User: An isoleucine on a loop stands out in this site on bacterial NGG1p interacting factor NIF3. How does a 91-residue minibinder meet it?

The target sequence is: METQNVKLVIYVPLTHADNIRKALGEAGAGKLGNYDFCSFSSRGIGRFRGNEKSNPTIGKRGKIASVEEEKIETIVPRKILKQVIEKAKAVHPYEEMAFDVYAVEDM

The starting binder is: GLSKEEKKKIVKKAIEEAKEKIAKKVEEVRKKEYKNEDELFNAFVQAIIAVVGDVKIKLAKYNFKDEVKIVKKFIKEKLQEEYNKELKKLQ

Predicted structure:
Amino acid sequence: METQNVKLVIYVPLTHADNIRKALGEAGAGKLGNYDFCSFSSRGIGRFRGNEKSNPTIGKRGKIASVEEEKIETIVPRKILKQVIEKAKAVHPYEEMAFDVYAVEDM
Amino acid sequence: GLSKEEKKKIVKKAIEEAKEKIAKKVEEVRKKEYKNEDELFNAFVQAIIAVVGDVKIKLAKYNFKDEVKIVKKFIKEKLQEEYNKELKKLQ
């Protein structure tokens, strides 16, 4: 197979969703036929609880936060996947970017 | 590479910019009415994320590690102080 694509999914707070889309497109993600910078986004709520290393913390330690986020989905050629992920991490507001990579069928 | 004095200057500028962004986010939070502590808490968590995220992006080109931690700690501590003030008003 010449190029296999994967589905890359990134979760990002709303304030930085445009930064992620820009980084993805510039890195070569989201090419489909004669179009580039292609992605799909859905809005949702990210929930998390800080651990001991969240010091100082807002309010009480161990409280669950709810943050408005986008789930951004795009296609990426496997051969550039590592580079695309690193570009996204550089503009992601969290130190630990939540993302998933899914294999896709060649059709 | 960057000298110690250049690094200090960049960090100092980042802290001053963070102070301005924090003041702006606190005013945005103050404009809203909150039903309970959970809504206020989530507003301040979102403020921390927004300010910390902007600083991380701005400093990314310098490959700072310890310096970013210093600025992040400042932001979290300052917003914790402001959250406590607003929480008292709610109670």
């Amino acid at each position: 197979m010449e190029t296999q694509n994967v589905k890359l999914v990134i979760y990002v707070p709303l304030t930085h969703a445009d930064n992620i889309r820009k980084a993805l497109g510039e890195a070569g993600a989201g090419k489909l036929g004669n179009y580039d910078f292609c992605s799909f986004s859905s809005r949702g709520i990210g929930r998390f609880r800080g651990n001991e290393k969240s010091n100082p913390t807002i309010g009480k330690r161990g409280k669950i936060a709810s943050v408005e986020e986008e789930k951004i989905e795009t296609i990426v050629p496997r051969k550039i996947l590592k580079q695309v992920i690193e570009k996204a991490k550089a503009v992601h507001p969290y130190e630990e970017m939540a993302f998933d990579v899914y294999a896709v069928e060649d059709m | 590479g960057l000298s110690k004095e250049e690094k200090k200057k960049i960090v100092k500028k980042a802290i001053e910019e963070a102070k301005e962004k924090i003041a702006k986010k606190v005013e945005e939070v103050r404009k809203k009415e909150y039903k309970n502590e959970d809504e206020l808490f989530n507003a301040f968590v979102q403020a921390i994320i927004a300010v910390v995220g902007d600083v991380k992006i701005k400093l990314a080109k310098y490959n700072f590690k310890d310096e970013v931690k210093i600025v992040k700690k400042f932001i979290k501590e300052k917003l914790q102080e402001e959250y406590n003030k607003e929480l008292k008003k709610l109670q």

Advisor: That is target I58, contacted by binder F41, I48, Q80 and Y83. The binder's second helix also runs past target A65 to V67 and reaches H16 and the stretch from K89 to Y94. All structures and outcomes here are computational predictions, presumably reasonable guesses but not measured results.

User: Call the best design so far the parent, and compare each new one with it. How do you rate binder replacements N42R, I49V and Y83M together?

Advisor: Most likely harmful, by prediction. In the parent, N42 hydrogen-bonds to the target's S66 backbone, I49 nestles against target P13, V67, P93 and Y94, and Y83 rests on target I58. The new design cannot be placed reliably on the target, so the cause is unclear. The starting binder remains the parent.

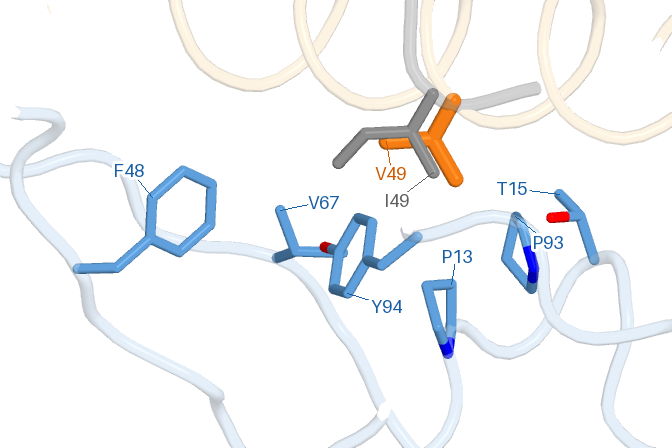
I49V near target P13, V67, P93 and Y94, with the old side chain gray, the new one orange and target residues blue. Throughout, dashed lines are the polar contacts of just the one model drawn; a bond that most other predictions lack is treated as absent in the text.

User: Do F41W, V45I and K72R improve binding, or are they a liability?

Advisor: They improve predicted binding, and this design becomes the parent. W41 keeps phenylalanine's contacts with target I58, K63 and A65, adds I64, and hydrogen-bonds to the I58 backbone, which phenylalanine's ring cannot do. I45 only grazes target T57, I58 and A65, whereas valine sat against A65. R72 lies against target E95 without lysine's salt bridge. Binder F44 also gains contact with target I58, and binder I57 with target H16. No single replacement can take the credit.

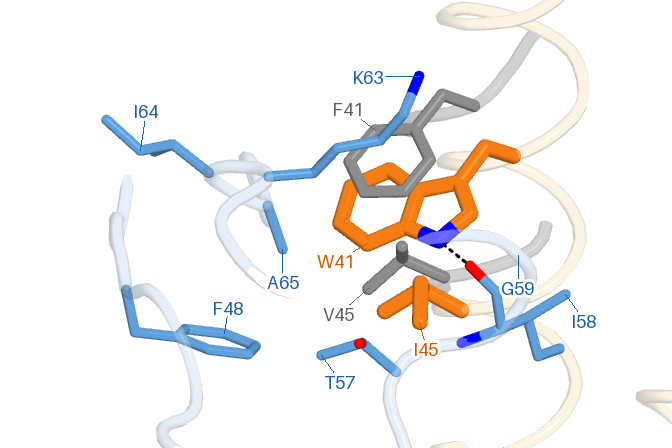
F41W and V45I beside target T57, I58, K63, I64 and A65.

User: Suppose I introduce Y83K. What happens to binding?

Advisor: It is predicted to decrease, so the parent stays. Tyrosine covers target I58 and G59, while lysine finds no lasting partner. Binder F44 loses target I58 too, and contacts shift around target H16 and H92. A flexible, charged side chain is probably a poor cover for this nonpolar spot.

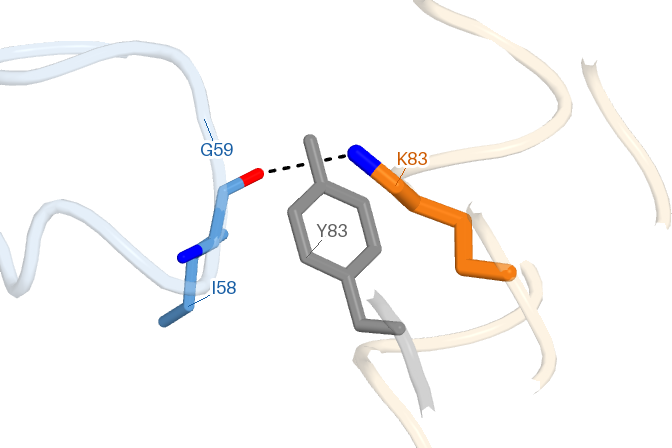
Y83K beside target I58 and G59.

User: Should A60S go into the next round?

Advisor: It is optional, as predicted binding seems unaffected. Binder A60 brushes target A90 and V91, and serine settles against A90. Its hydroxyl makes no evident hydrogen bond, which may explain the indifference. The parent keeps alanine.

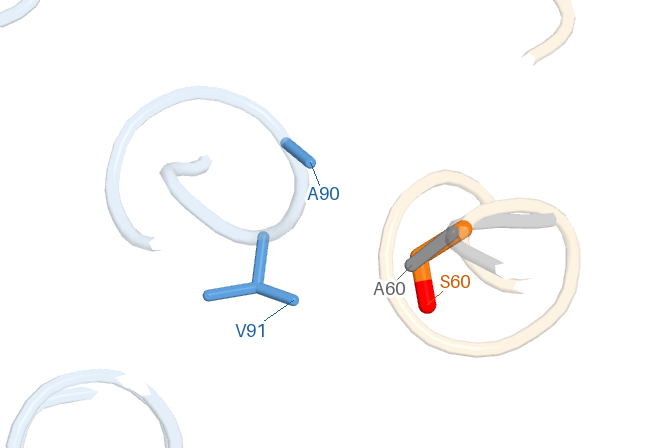
A60S next to target A90 and V91.

User: What does W41I do to predicted binding?

Advisor: Nothing. Isoleucine touches target G59 and K63, giving up tryptophan's hydrogen bond and its contacts with I58, I64 and A65. Binder N42 also loses its bond to target S66, and binder I57 its contact with target H16. The contacts don't explain why this costs so little, but the large ring appears dispensable. The parent retains W41.

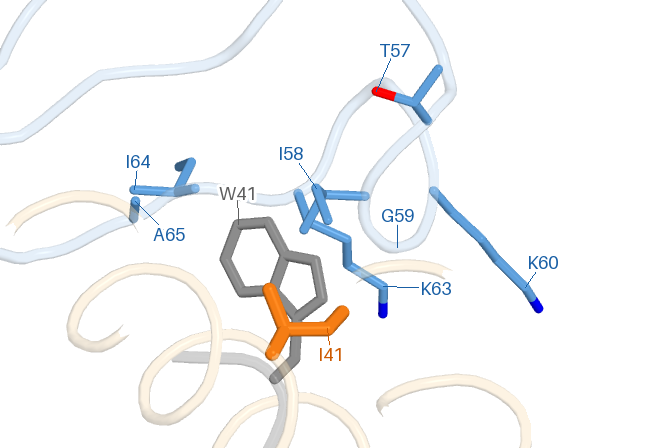
W41I beside target I58, G59, K63, I64 and A65.

User: Is the combination of W41D, I57G and Q80S harmful or helpful?

Advisor: Apparently neither, in the predictions. D41 keeps only a contact with target I58. Glycine abandons I57's contacts with target H16, N19 and V91, and serine drops Q80's contact with target I58 and its bond to the G59 backbone. The bond from binder N42 to target S66 goes too. New contacts, from binder I45 to target I58 and binder K56 to target A90, may compensate. The parent is unchanged.

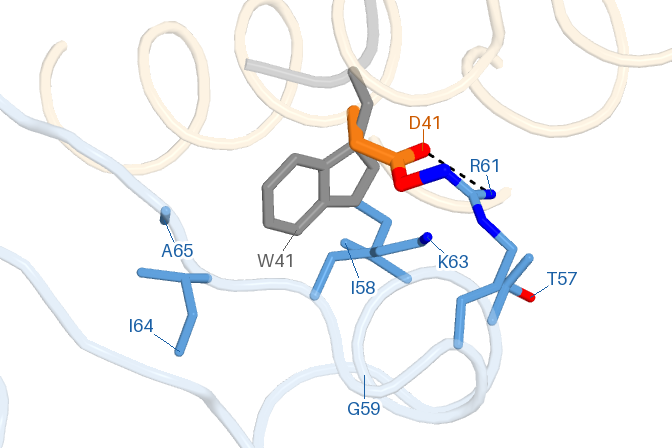
W41D among target I58, K63, I64 and A65.

User: How would you rate Q46N with A50E?

Advisor: Most likely beneficial, by prediction, and both carry forward in the new parent. N46 hydrogen-bonds to the target's S66 backbone, as glutamine does in the outgoing parent. E50 skims target T15 and H16, where alanine skimmed only H16, and binder I49 loses contact with target V67. A shorter amide might make the same bond with less flexibility to give up, but the contacts reveal no clear cause.

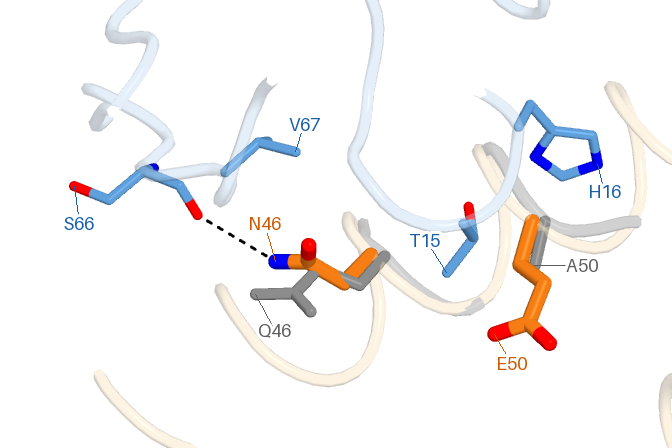
Q46N and A50E near target T15, H16, S66 and V67.

User: Are F44W and I57Q an improvement or a liability?

Advisor: A predicted liability, so neither is kept. F44 rests on target I58, but the larger tryptophan makes no stable target contact. Q57 still meets target N19 and V91 while losing H16. The ring may fit badly, or a polar amide may suit V91 poorly. Losing H16 seems an insufficient explanation, since the design with G57 tolerates that.

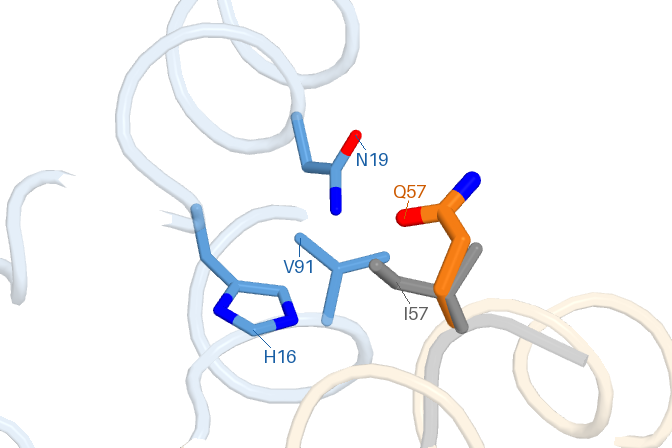
I57Q facing target H16, N19 and V91.

User: Say I introduce R72K and K85E. What happens?

Advisor: Predicted binding drops, and the parent stands. Lysine restores the salt bridge to target E95, which arginine merely lies against, so a salt bridge does not guarantee a better design. Binder position 85 has no lasting target contact with either side chain, and binder F44 loses target I58. The charge reversal at 85 could act indirectly, so this doesn't establish that arginine is superior at 72.

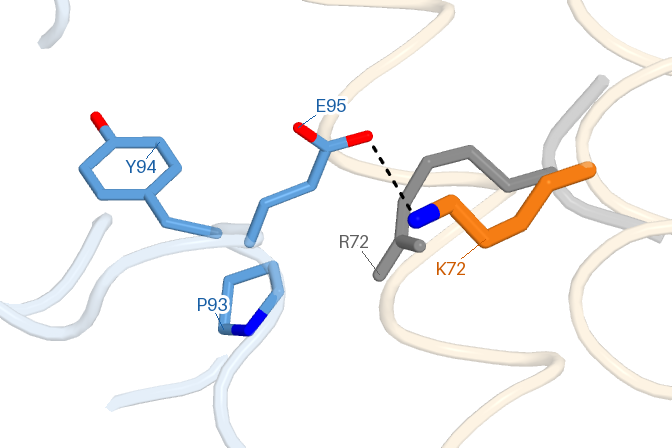
R72K near target P93, Y94 and E95.

User: Should E37W and Y83I go forward?

Advisor: No, they seem to undermine predicted binding. W37 leans on target K63, whereas glutamate just grazed target K60. I83 keeps tyrosine's contact with target I58 but not G59, and binder F44 again loses I58. Thinner coverage of this loop is a plausible cause, though the loss of a negative charge near the target's lysines could also matter.

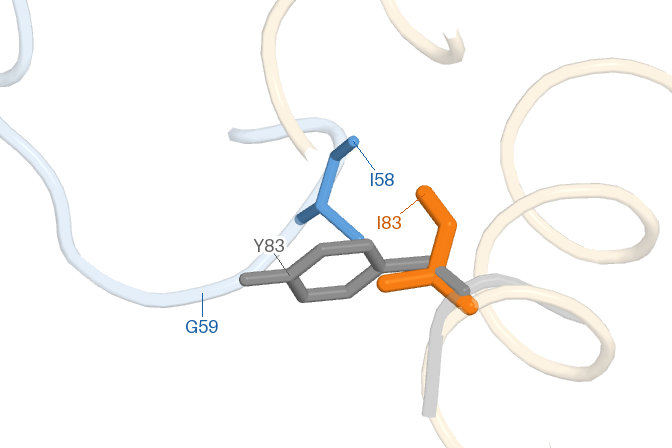
Y83I against target I58 and G59.

User: Can you give a verdict on the predicted effect of I48F?

Advisor: None. Both side chains sit against target I58, suggesting room for either a branched or an aromatic hydrophobic group. Binder K76 gains contact with target T57, and binder L79 with target I58, without evident benefit. The parent keeps I48.

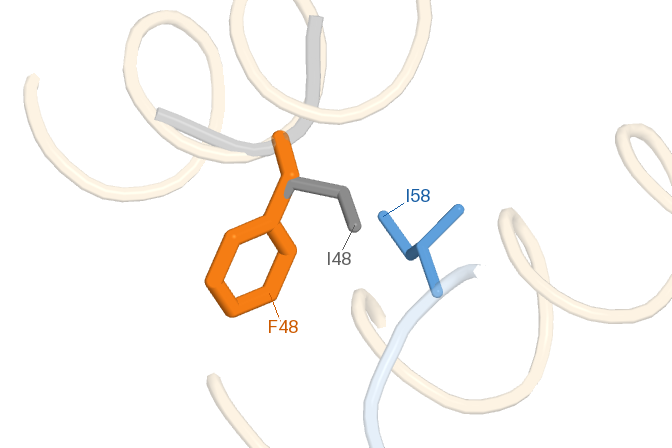
I48F beside target I58.

User: Is I57V harmful or helpful?

Advisor: Helpful, according to the prediction, and it joins the parent. Valine keeps the contacts with target N19 and V91 and lets go of H16. As the only replacement, it earns the credit. A compact hydrophobic side chain may fit here more comfortably, though the contacts alone don't show why. Binder F44 loses its hold on target I58 here too, so that loss need not mean a poorer design.

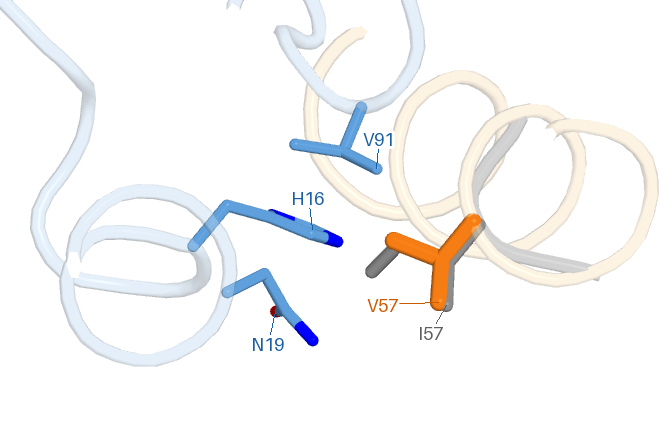
I57V near target H16, N19 and V91.

User: What is your rating of F44L, V52A and K56D?

Advisor: Most likely very harmful. The prediction is far worse, with no dependable binding arrangement, and the parent stays. Binder F44 and V52 only brush target I58 and P93, respectively. Binder K56, however, lies against target H92 and hydrogen-bonds to the backbones of K89, H92 and Y94. Lysine's positive tip suits backbone carbonyl oxygens, whereas aspartate is short, negative and unable to donate those bonds. That makes K56D the leading suspect, although the other two could disturb the binder's own fold.

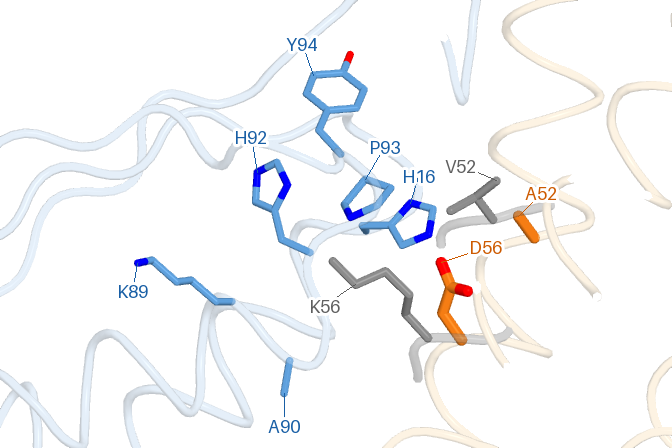
K56D and V52A near target K89, H92, P93 and Y94.

User: Does I45V help binding or hurt it?

Advisor: Neither, as it is predicted to be neutral. Isoleucine rests on target I58, while the shorter valine lightly touches target F48, T57 and A65. The extra carbon seems to matter little, and the parent keeps I45.

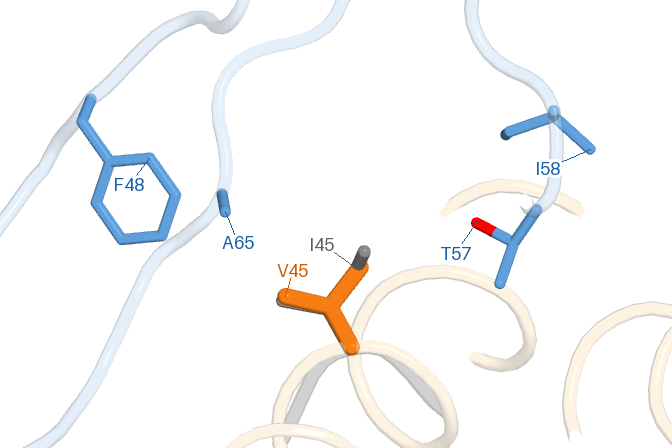
I45V among target F48, T57, I58 and A65.

User: If I introduce D38T, Q80M and Y83Q, what becomes of binding?

Advisor: It is expected to stay put, and so does the parent. T38 forfeits aspartate's salt bridge with target K63. M80 and Q83 both lose contact with target I58, as does binder W41. The contacts don't explain this tolerance, but it shows that Y83 is not always needed, despite the result with lysine.

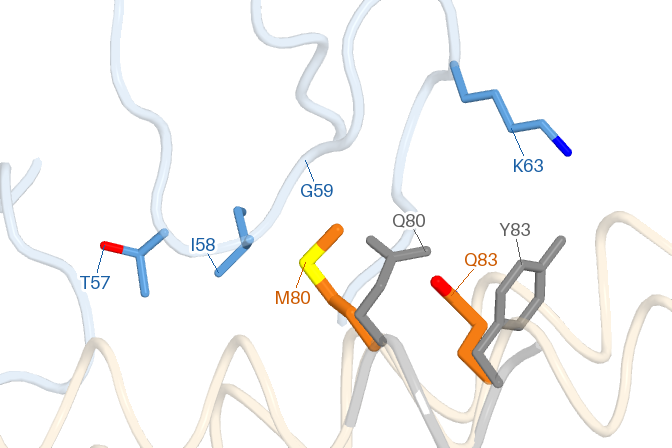
Q80M and Y83Q near target T57, I58, G59 and K63.

User: Do E37Y and I49L belong in the next round?

Advisor: They are optional, with predicted binding about level, and are not carried forward. Tyrosine gives up the salt bridge that E37 makes with target K63 in this parent. L49 keeps target P93 and Y94, trading P13 for P56 and V67, and binder K56 gains target A90. Leucine probably preserves the nonpolar fit this patch needs.

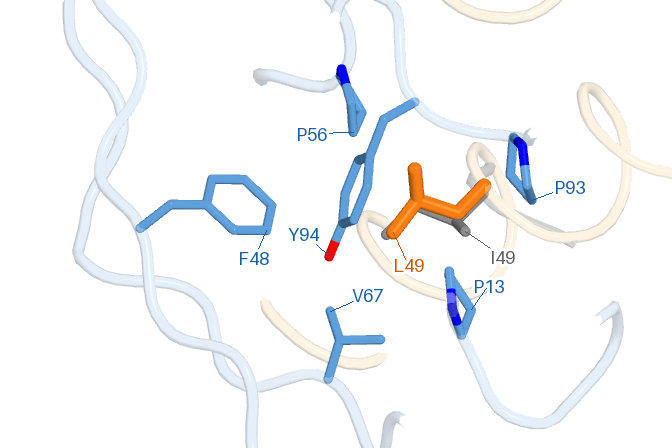
I49L among target P13, P56, V67, P93 and Y94.

User: Which design is best overall?

Advisor: The parent carrying F41W, V45I, Q46N, A50E, I57V and K72R. It is predicted to be far better than the start, with a confidently modelled interface.

Its sequence is: GLSKEEKKKIVKKAIEEAKEKIAKKVEEVRKKEYKNEDELWNAFINAIIEVVGDVKVKLAKYNFKDEVKIVRKFIKEKLQEEYNKELKKLQ

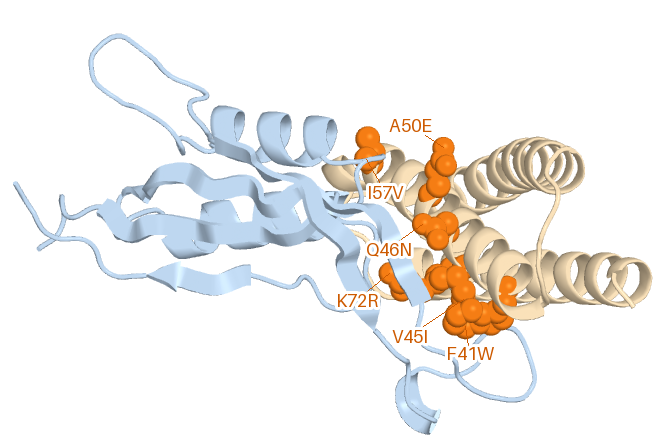
The whole final complex, with the target pale blue, the binder pale orange and side chains that differ from the start as orange spheres.

User: What does this target want from a binder?

Advisor: The predictions favor nonpolar cover for target I58, shared among binder W41, I45, I48, Q80 and Y83. Positions 45 and 48 accept other hydrophobic side chains, and 41 need not be aromatic. They also favor isoleucine or leucine at binder 49 against target P93 and Y94, and a compact valine at binder 57 against target N19 and V91, the one gain traced to a single replacement.

Among polar contacts, the favored design has binder K56 bonding to the target backbone at K89, H92 and Y94, binder N42 and N46 to the S66 backbone, and binder D54 to target H16. N46 and E50 are supported only as a pair. The salt bridges from binder E37 and D38 to target K63 each seem expendable.

The predictions argue against lysine at binder 83 and against the combinations that fare worse, above all the one replacing K56 with aspartate.